# Side-chain substitutions in a minibinder against a DNA repair nucleotidyltransferase

The target was a nucleotidyltransferase/DNA polymerase involved in DNA repair, from Amorphus, or possibly one domain of it: MNDRIKRMKRLQAVQEQIGRLSEQRLSGLVQSEQELRKNEIALVTALDEATLLHGFFVEQMARRVRSLAAEADAKAAEAAVEREKLKEEKLKLKRVEETAKRIEKEYQRLMERRRLEEVVKPVRRIDASLP

The starting design was an 86-residue minibinder: MSEELDKVLDRLAKENRKAFEKLNPKYVKLQEKLKNNPDDEEAKKKLKELQEEMDEAQKIMSRIVDKEFEEEEEEFDEEEEEEEEE

This is the structural model for those sequences.
Amino acid sequence: MNDRIKRMKRLQAVQEQIGRLSEQRLSGLVQSEQELRKNEIALVTALDEATLLHGFFVEQMARRVRSLAAEADAKAAEAAVEREKLKEEKLKLKRVEETAKRIEKEYQRLMERRRLEEVVKPVRRIDASLP
Amino acid sequence: MSEELDKVLDRLAKENRKAFEKLNPKYVKLQEKLKNNPDDEEAKKKLKELQEEMDEAQKIMSRIVDKEFEEEEEEFDEEEEEEEEE
Repeated sequence: MNDRIKRMKRLQAVQEQIGRLSEQRLSGLVQSEQELRKNEIALVTALDEATLLHGFFVEQMARRVRSLAAEADAKAAEAAVEREKLKEEKLKLKRVEETAKRIEKEYQRLMERRRLEEVVKPVRRIDASLP
Repeated sequence: MSEELDKVLDRLAKENRKAFEKLNPKYVKLQEKLKNNPDDEEAKKKLKELQEEMDEAQKIMSRIVDKEFEEEEEEFDEEEEEEEEE
């Protein structure tokens, strides 16, 4: 029982670490998407402010805007997948925590039952002629 | 033996944490480099390689945790059922 409690606590700690790694990845994906969309908007604004652009350069800039948008959309899709994975990891952590609590409560009940059994045991002093 | 699995799990958890602490500063530096120059293909490649390394370690740890937890949960549920028969 005590070894099982120790093992469950270690599993909980490892599952927490797995979740922290997933949170870090998600944060990076969201940041990358935001930066790509910021660059996209800046380029669109530059296109709108340009008064004299050669059609060749306009086409090149428009192609880059579409590329930034597509890359941002890809990062958003990766973030959505990672967000679902993180949700599953959080549910697993909650389940591990609940199971660890159940095991710990059972251990406490067993230890209290053993204590009561020691108190109730009859005293085996047949002839106590001690000082 | 479950004591051998405990040692493997502890080693993997330490290696994963150590890898994160080593790789995270590199990851942040590469993200900043790409912020200043989004067309840096070398930085993109390095970032992808770092992420794949972290993902592989996470998959291995997750698989081991899932297996170990399922075994512990089944064993505990069987013990609970036996006690309820009283």

The site lay along the target's helices, where a nonpolar strip of Met8, Leu11, Val14, Ile18 and Leu21 ran among basic residues, including Arg4, Arg7, Arg10, Arg25, Lys92 and Arg95. The binder faced it with two helices.

All structures and changes in binding described here were computed rather than measured. Each candidate was built from, and compared with, the best design so far, called the incumbent. Substitutions always refer to the binder.

## Candidate 1: p.Leu9Phe and p.Glu72His

Checked in silico, p.Leu9Phe with p.Glu72His looked like a downgrade. In the incumbent, Leu9 on helix 1 rested against target Arg10, Leu11 and Val14, while Glu72 on helix 2 formed salt bridges with target Arg4 and Arg7. The candidate could not be placed reliably on the target. Added bulk or lost charge might have been responsible, and neither substitution was kept.

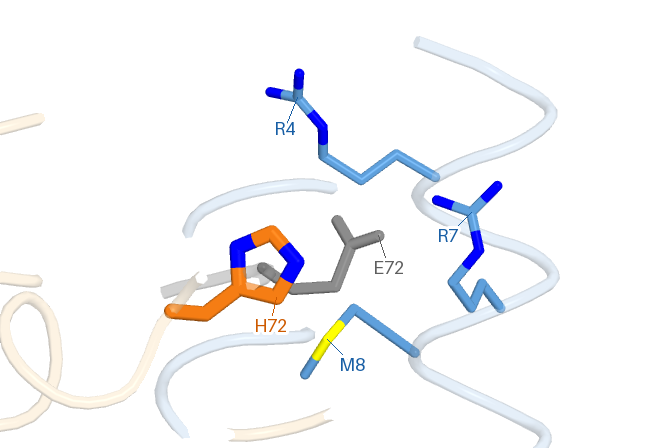
The p.Glu72His variant is laid onto the earlier pose, with the old side chain gray, the new one orange, and target Arg4, Arg7 and Met8 blue. Each close-up shows one of several predicted models, with close polar atoms joined by dashes; the discussion ignores those that don't recur across predictions.

## Candidate 2: p.Met54Leu and p.Phe69Gly

The predicted outcome of p.Met54Leu with p.Phe69Gly was a loss of engagement, and the pair was discarded. Binder Met54 had no persistent contact, whereas Phe69 nestled among target Met8, Arg95, Val96 and Thr99. No dependable binding geometry emerged. Glycine removes side-chain packing and tends to destabilize helices, making it the likelier cause.

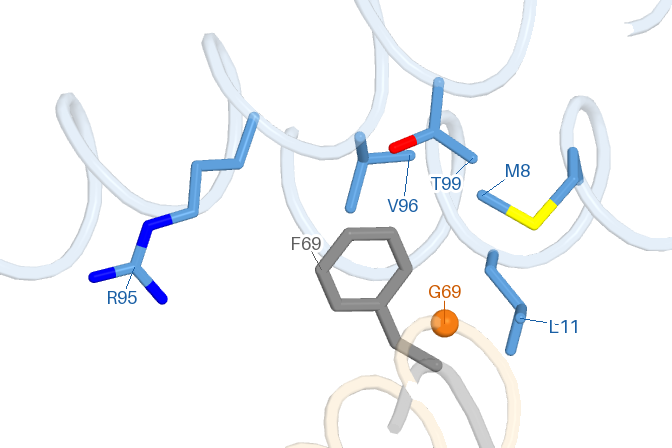
The p.Phe69Gly site is shown with target Met8, Leu11, Arg95, Val96 and Thr99.

## Candidate 3: p.Glu75Ser

The p.Glu75Ser variant was predicted to be neither stronger nor weaker than the incumbent, which stayed. Both glutamate and serine only grazed target Arg4, suggesting that this helix 2 charge contributed little in the starting design.

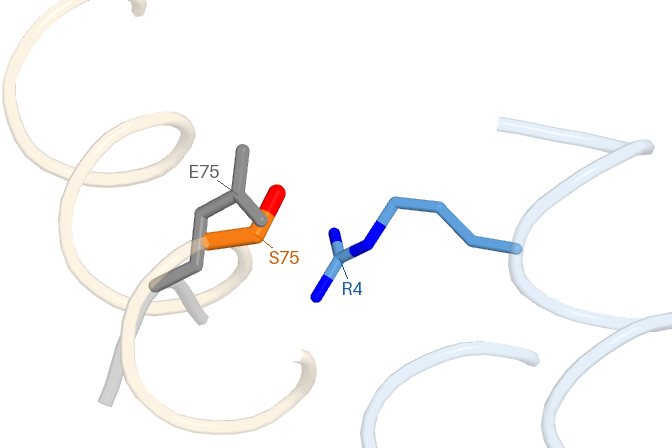
The p.Glu75Ser site is shown with target Arg4.

## Candidate 4: p.Arg17Met, p.Met61Val and p.Phe69Val

Once p.Arg17Met, p.Met61Val and p.Phe69Val were introduced, modelled binding became neither tighter nor weaker. Binder Val69 retained target Arg95 and Val96 but lost Met8 and Thr99. Binder Val61 still met target Val14 and Ile18, and the new methionine reached Val14 too. Gains and losses may have cancelled, and the incumbent remained.

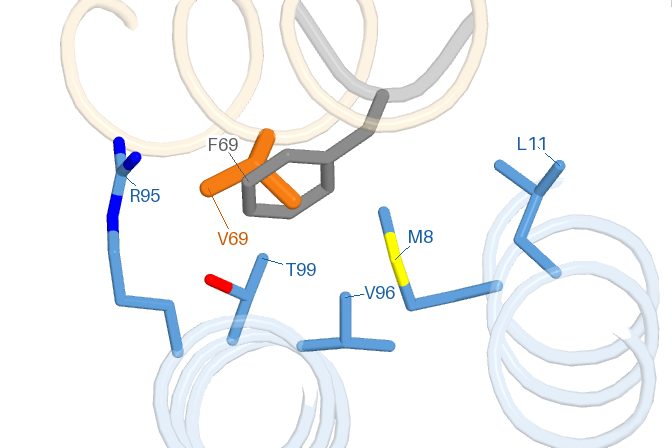
The p.Phe69Val site is shown with target Met8, Leu11, Arg95, Val96 and Thr99.

## Candidate 5: p.Phe76Asp

Judged against the incumbent, p.Phe76Asp conferred diminished predicted binding and was dropped. Late in helix 2, the phenylalanine had lain against target Arg102, Ile103 and Glu106. With aspartate, the binder's placement became uncertain. A short carboxylate probably could not replace the ring's nonpolar surface, and target Glu106 may have repelled it.

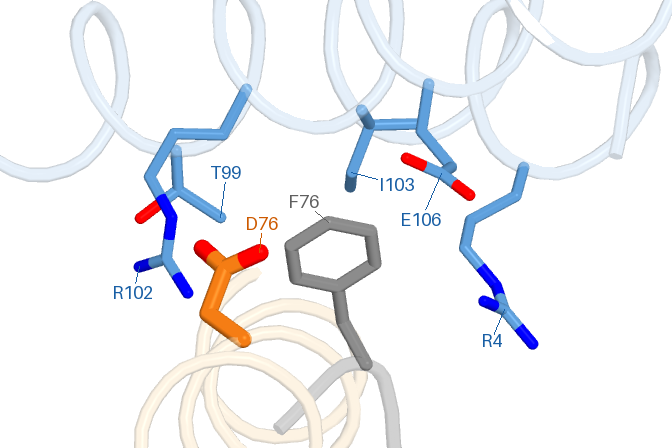
The p.Phe76Asp variant is laid onto the earlier pose beside target Arg4, Thr99, Arg102, Ile103 and Glu106.

## Candidate 6: p.Gln51Met

For the p.Gln51Met variant, computed affinity stayed level. The methionine, on helix 2, preserved glutamine's contact with target Arg25 and extended to Leu29. This extra packing brought no evident advantage, so the binder kept Gln51.

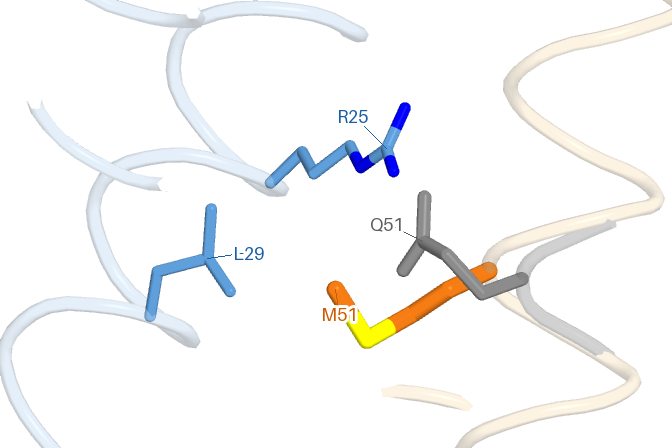
The p.Gln51Met site is shown with target Arg25 and Leu29.

## Candidate 7: p.Ser62Lys and p.Glu72Gln

Examined in silico, p.Ser62Lys with p.Glu72Gln looked like an upgrade, and this candidate became the incumbent. Binder Ser62 had only brushed target Ile18, but lysine's longer chain settled against it. Binder Gln72 exchanged the salt bridges to target Arg4 and Arg7 for a hydrogen bond to Arg4, preserving the packing against Arg7 and Met8. Charge at position 72 thus appeared dispensable here, although neither substitution could be credited alone.

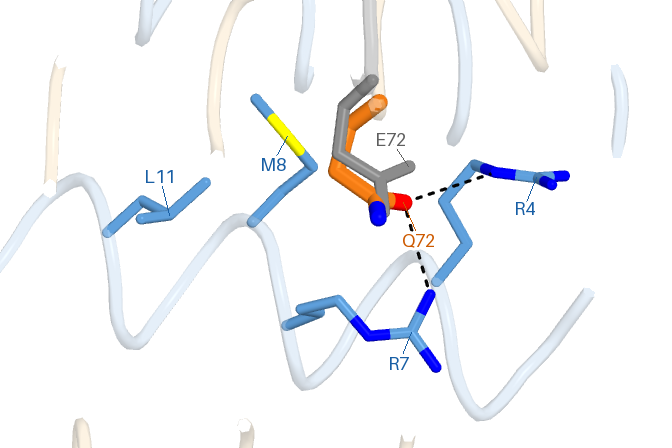
The p.Glu72Gln site is shown with target Arg4, Arg7, Met8 and Leu11.

## Candidate 8: p.Lys35Val

The predicted outcome of p.Lys35Val was improved engagement, and it was carried forward. Near the end of helix 1, lysine had leaned on target Glu35. Valine contacted target Ser32, Glu35 and Leu36, with a backbone hydrogen bond to Asn39, while binder Pro38 gained target Ser67 and Leu68. The compact nonpolar side chain plausibly let this end of the binder sit closer.

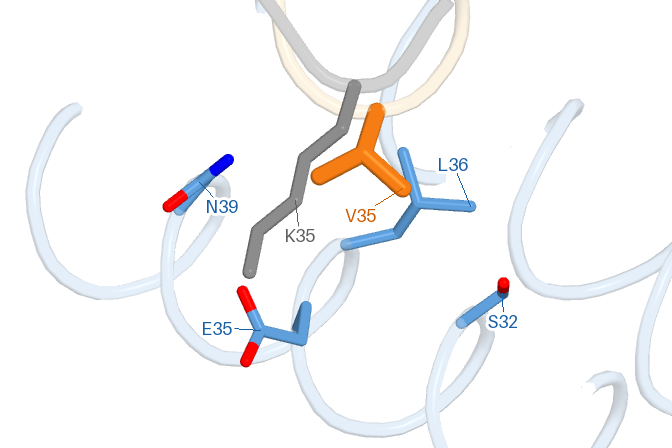
The p.Lys35Val site is shown with target Ser32, Glu35, Leu36 and Asn39, the old binder laid onto the new pose.

## Candidate 9: p.Lys44Gly, p.Gln51Phe and p.Gln58Met

Built from the incumbent, the variant carrying p.Lys44Gly, p.Gln51Phe and p.Gln58Met was predicted to be the weaker binder and was set aside. Binder Phe51 packed against target Arg25, and the methionine added target Ile18 to an existing Leu21 contact. Binder position 44 lost only a glancing touch of target Glu71. These contacts did not explain the decline, though glycine may have loosened helix 2.

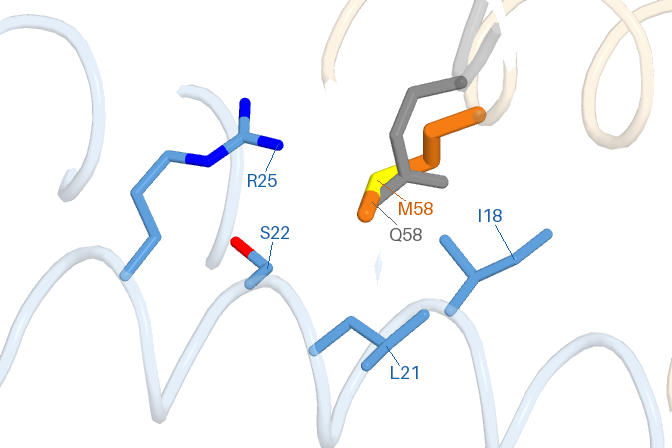
The p.Gln58Met site is shown with target Ile18, Leu21, Ser22 and Arg25.

## Candidate 10: p.Glu71Phe

With p.Glu71Phe introduced, the modelled binder became neither tighter nor weaker. Neither side chain at this helix 2 position made lasting contact with the target, so the ring apparently had nothing to cover. It was not retained.

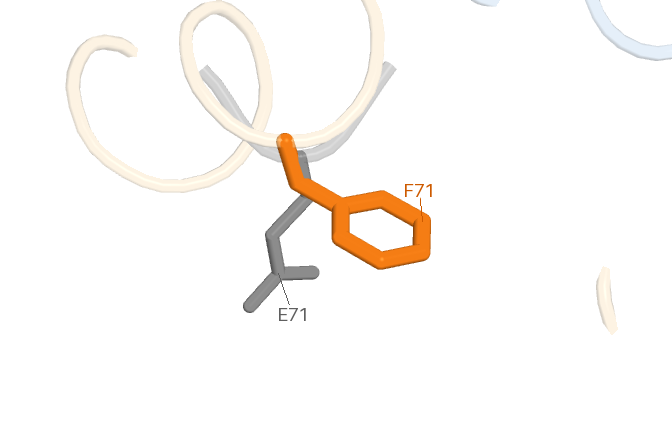
The p.Glu71Phe site is shown with no target residue close enough to draw.

## Candidate 11: p.Leu9Tyr, p.Arg17Leu and p.Gln31His

Judged against the incumbent, p.Leu9Tyr, p.Arg17Leu and p.Gln31His conferred greatly diminished predicted binding and were rejected. Binder Leu9 had packed against target Leu11, whereas tyrosine found no stable partner. Binder Leu17 engaged target Gln17, and binder His31 met target Gly28 and hydrogen-bonded to the target's own Gln31. However, backbone hydrogen bonds to target Gln17 and Asn39 disappeared. Helix 1 may have shifted, and, as in candidate 1, an aromatic residue at position 9 was a suspect.

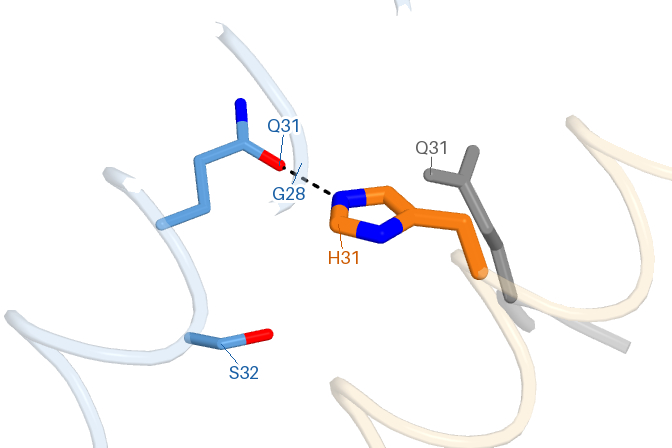
The p.Gln31His site is shown with target Gly28, Gln31 and Ser32, the old binder laid onto the new pose.

## Candidate 12: p.Glu84Leu

For the p.Glu84Leu variant, expected affinity held level, and the incumbent stood. This position in the binder's tail had no regular partner before or after, although neighboring Glu83 gained a salt bridge to target Arg113.

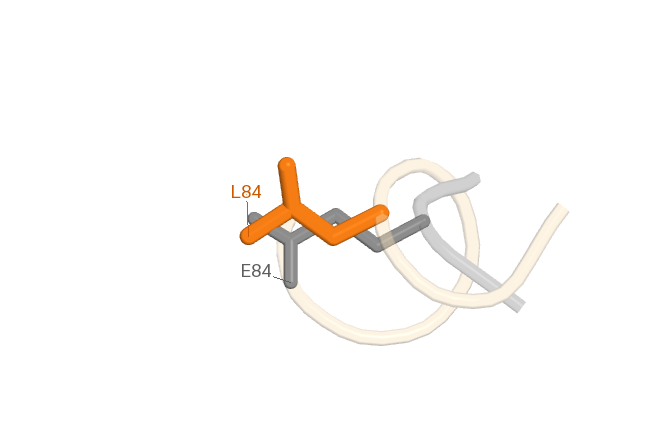
The p.Glu84Leu site is shown with no target residue near enough to draw.

## Candidate 13: p.Asp6Glu and p.Arg17His

Checked in silico, p.Asp6Glu with p.Arg17His looked like an even trade and was not adopted. Binder Glu6 stayed against target Arg10 but lacked aspartate's salt bridge to Arg7. Binder His17, like the arginine, scarcely reached target Gln17. A hydrogen bond regained between binder Gln58 and the backbone of target Ile18 may have compensated.

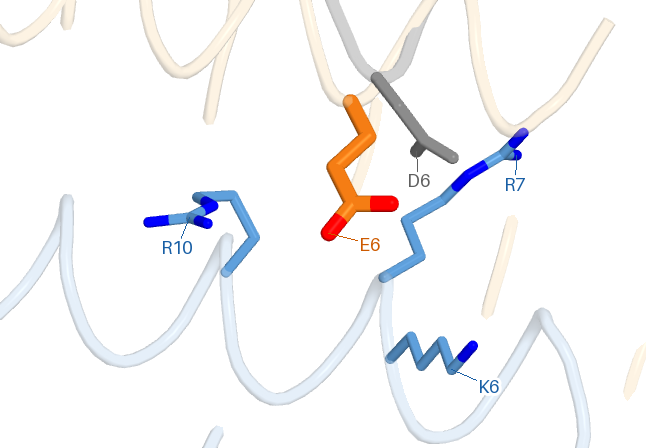
The p.Asp6Glu site is shown with target Lys6, Arg7 and Arg10.

## Candidate 14: p.Tyr27His and p.Glu73Ala

The computed outcome of p.Tyr27His with p.Glu73Ala was essentially unchanged engagement, leaving the incumbent in place. Histidine lost tyrosine's marginal contacts with target Leu29 and Glu78. Alanine gave up a salt bridge to target Arg95 and a hydrogen bond to Thr99. Those bonds perhaps added little because water competes for the same groups.

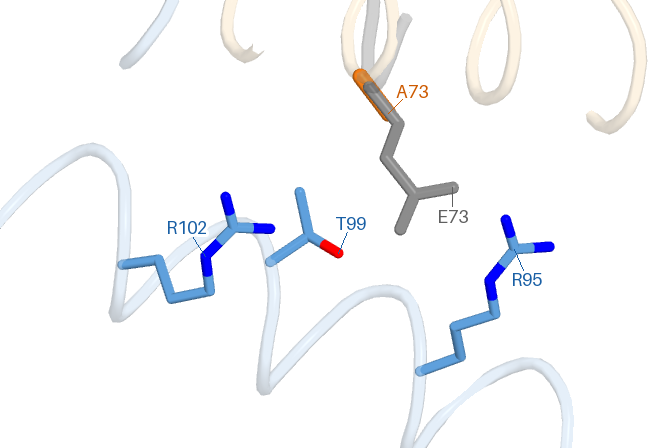
The p.Glu73Ala site is shown with target Arg95, Thr99 and Arg102.

## Candidate 15: p.Leu47Asp and p.Glu79Lys

The variant built with p.Leu47Asp and p.Glu79Lys was modelled as the weaker binder and went no further. Binder Asp47 formed a salt bridge with target Lys75, which leucine had merely skimmed, but also approached target Glu71 and Glu78. Binder Lys79 replaced a salt bridge to target Arg4 with a pairing of like charges. Repulsion at either end of helix 2 could have explained the loss.

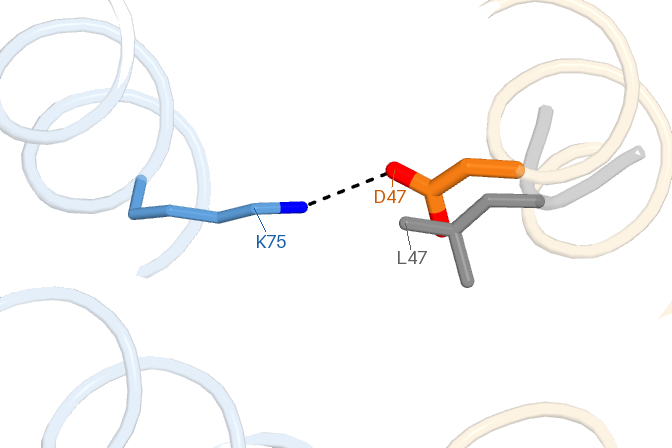
The p.Leu47Asp site is shown with target Lys75.

## Candidate 16: p.Asn16Ala and p.Phe69Leu

Once p.Asn16Ala and p.Phe69Leu were introduced, the design was predicted to bind more tightly and became the incumbent. Binder Leu69 held target Arg95, Val96 and Thr99 while releasing Met8 and Lys92. Binder Ala16 lost asparagine's faint contacts with target Gln17 and Leu21, but nearby binder Ala13 and Arg17 gained packing against target Val14 and Gln17, respectively. Alanine's helical preference, leucine's fit, or both may have helped.

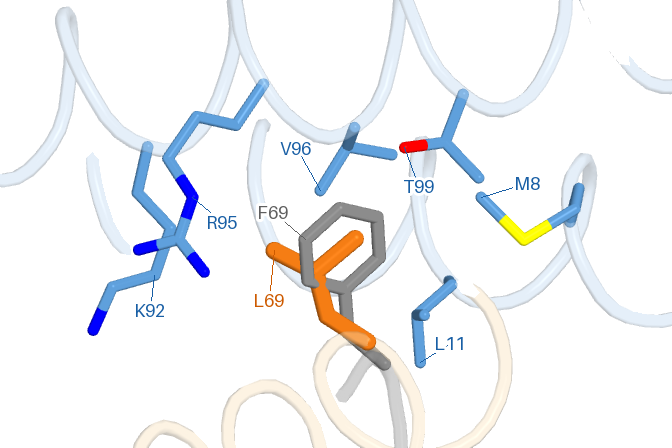
The p.Phe69Leu site is shown with target Met8, Leu11, Lys92, Arg95, Val96 and Thr99.

## Candidate 17: p.Asp6Glu, p.Phe20Trp and p.Glu75Asp

Relative to the incumbent, p.Asp6Glu, p.Phe20Trp and p.Glu75Asp conferred improved predicted binding and were kept. Binder Glu6 preserved salt bridges to target Arg7 and Arg10, as binder Asp75 did to target Arg4. The tryptophan on helix 1 still covered target Leu21 but contacted Gln24 instead of Arg25. Its broader ring was a plausible contributor, since both acidic substitutions conserved their partners, but it was never tested alone.

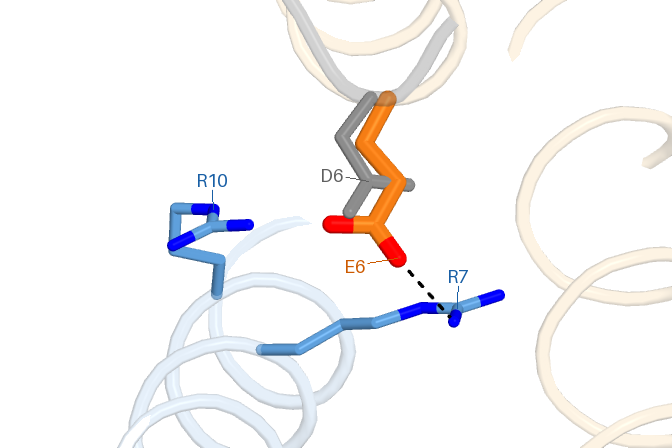
The p.Asp6Glu site is shown with target Arg7 and Arg10.

## The final design and what the predictions favored

Candidate 17 was the best overall, with far better predicted binding than the starting design: MSEELEKVLDRLAKEARKAWEKLNPKYVKLQEKLVNNPDDEEAKKKLKELQEEMDEAQKIMKRIVDKELEEQEEDFDEEEEEEEEE

It carried p.Asp6Glu, p.Asn16Ala, p.Phe20Trp, p.Lys35Val, p.Ser62Lys, p.Phe69Leu, p.Glu72Gln and p.Glu75Asp.

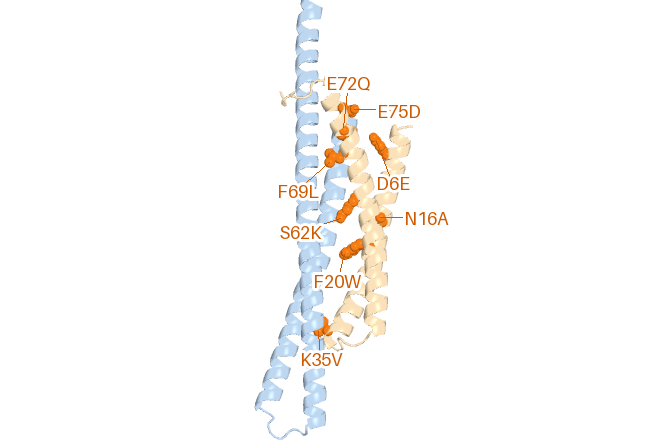
The final complex is shown with the target pale blue, the binder pale orange, and side chains that differ from the start as orange spheres.

The predictions favored a nonpolar binder face bordered by complementary charges. Single substitutions gave the clearest evidence, supporting compact valine at binder position 35, against target Ser32 and Leu36, and phenylalanine at 76, against target Arg102 and Ile103. Binder Ala13, Trp20, Met61 and Val65 covered the target's nonpolar strip, while position 69 appeared to need a hydrophobic side chain, though not necessarily a ring. Support for binder Ala16, Trp20, Lys62, Leu69 and Gln72 came only from combined substitutions.

Around this face, acids at binder positions 6, 10, 55, 66, 68, 73 and 75 paired with the target's arginines and lysines, although those at 73 and 75 seemed replaceable when tested. Nonpolar residues at 71 and 84, away from the target, offered no evident gain. The predictions argued against aspartate at binder position 76 and, less certainly because other substitutions accompanied them, against aromatics at 9, glycine within helix 2, and like charges facing the target at 47 or 79.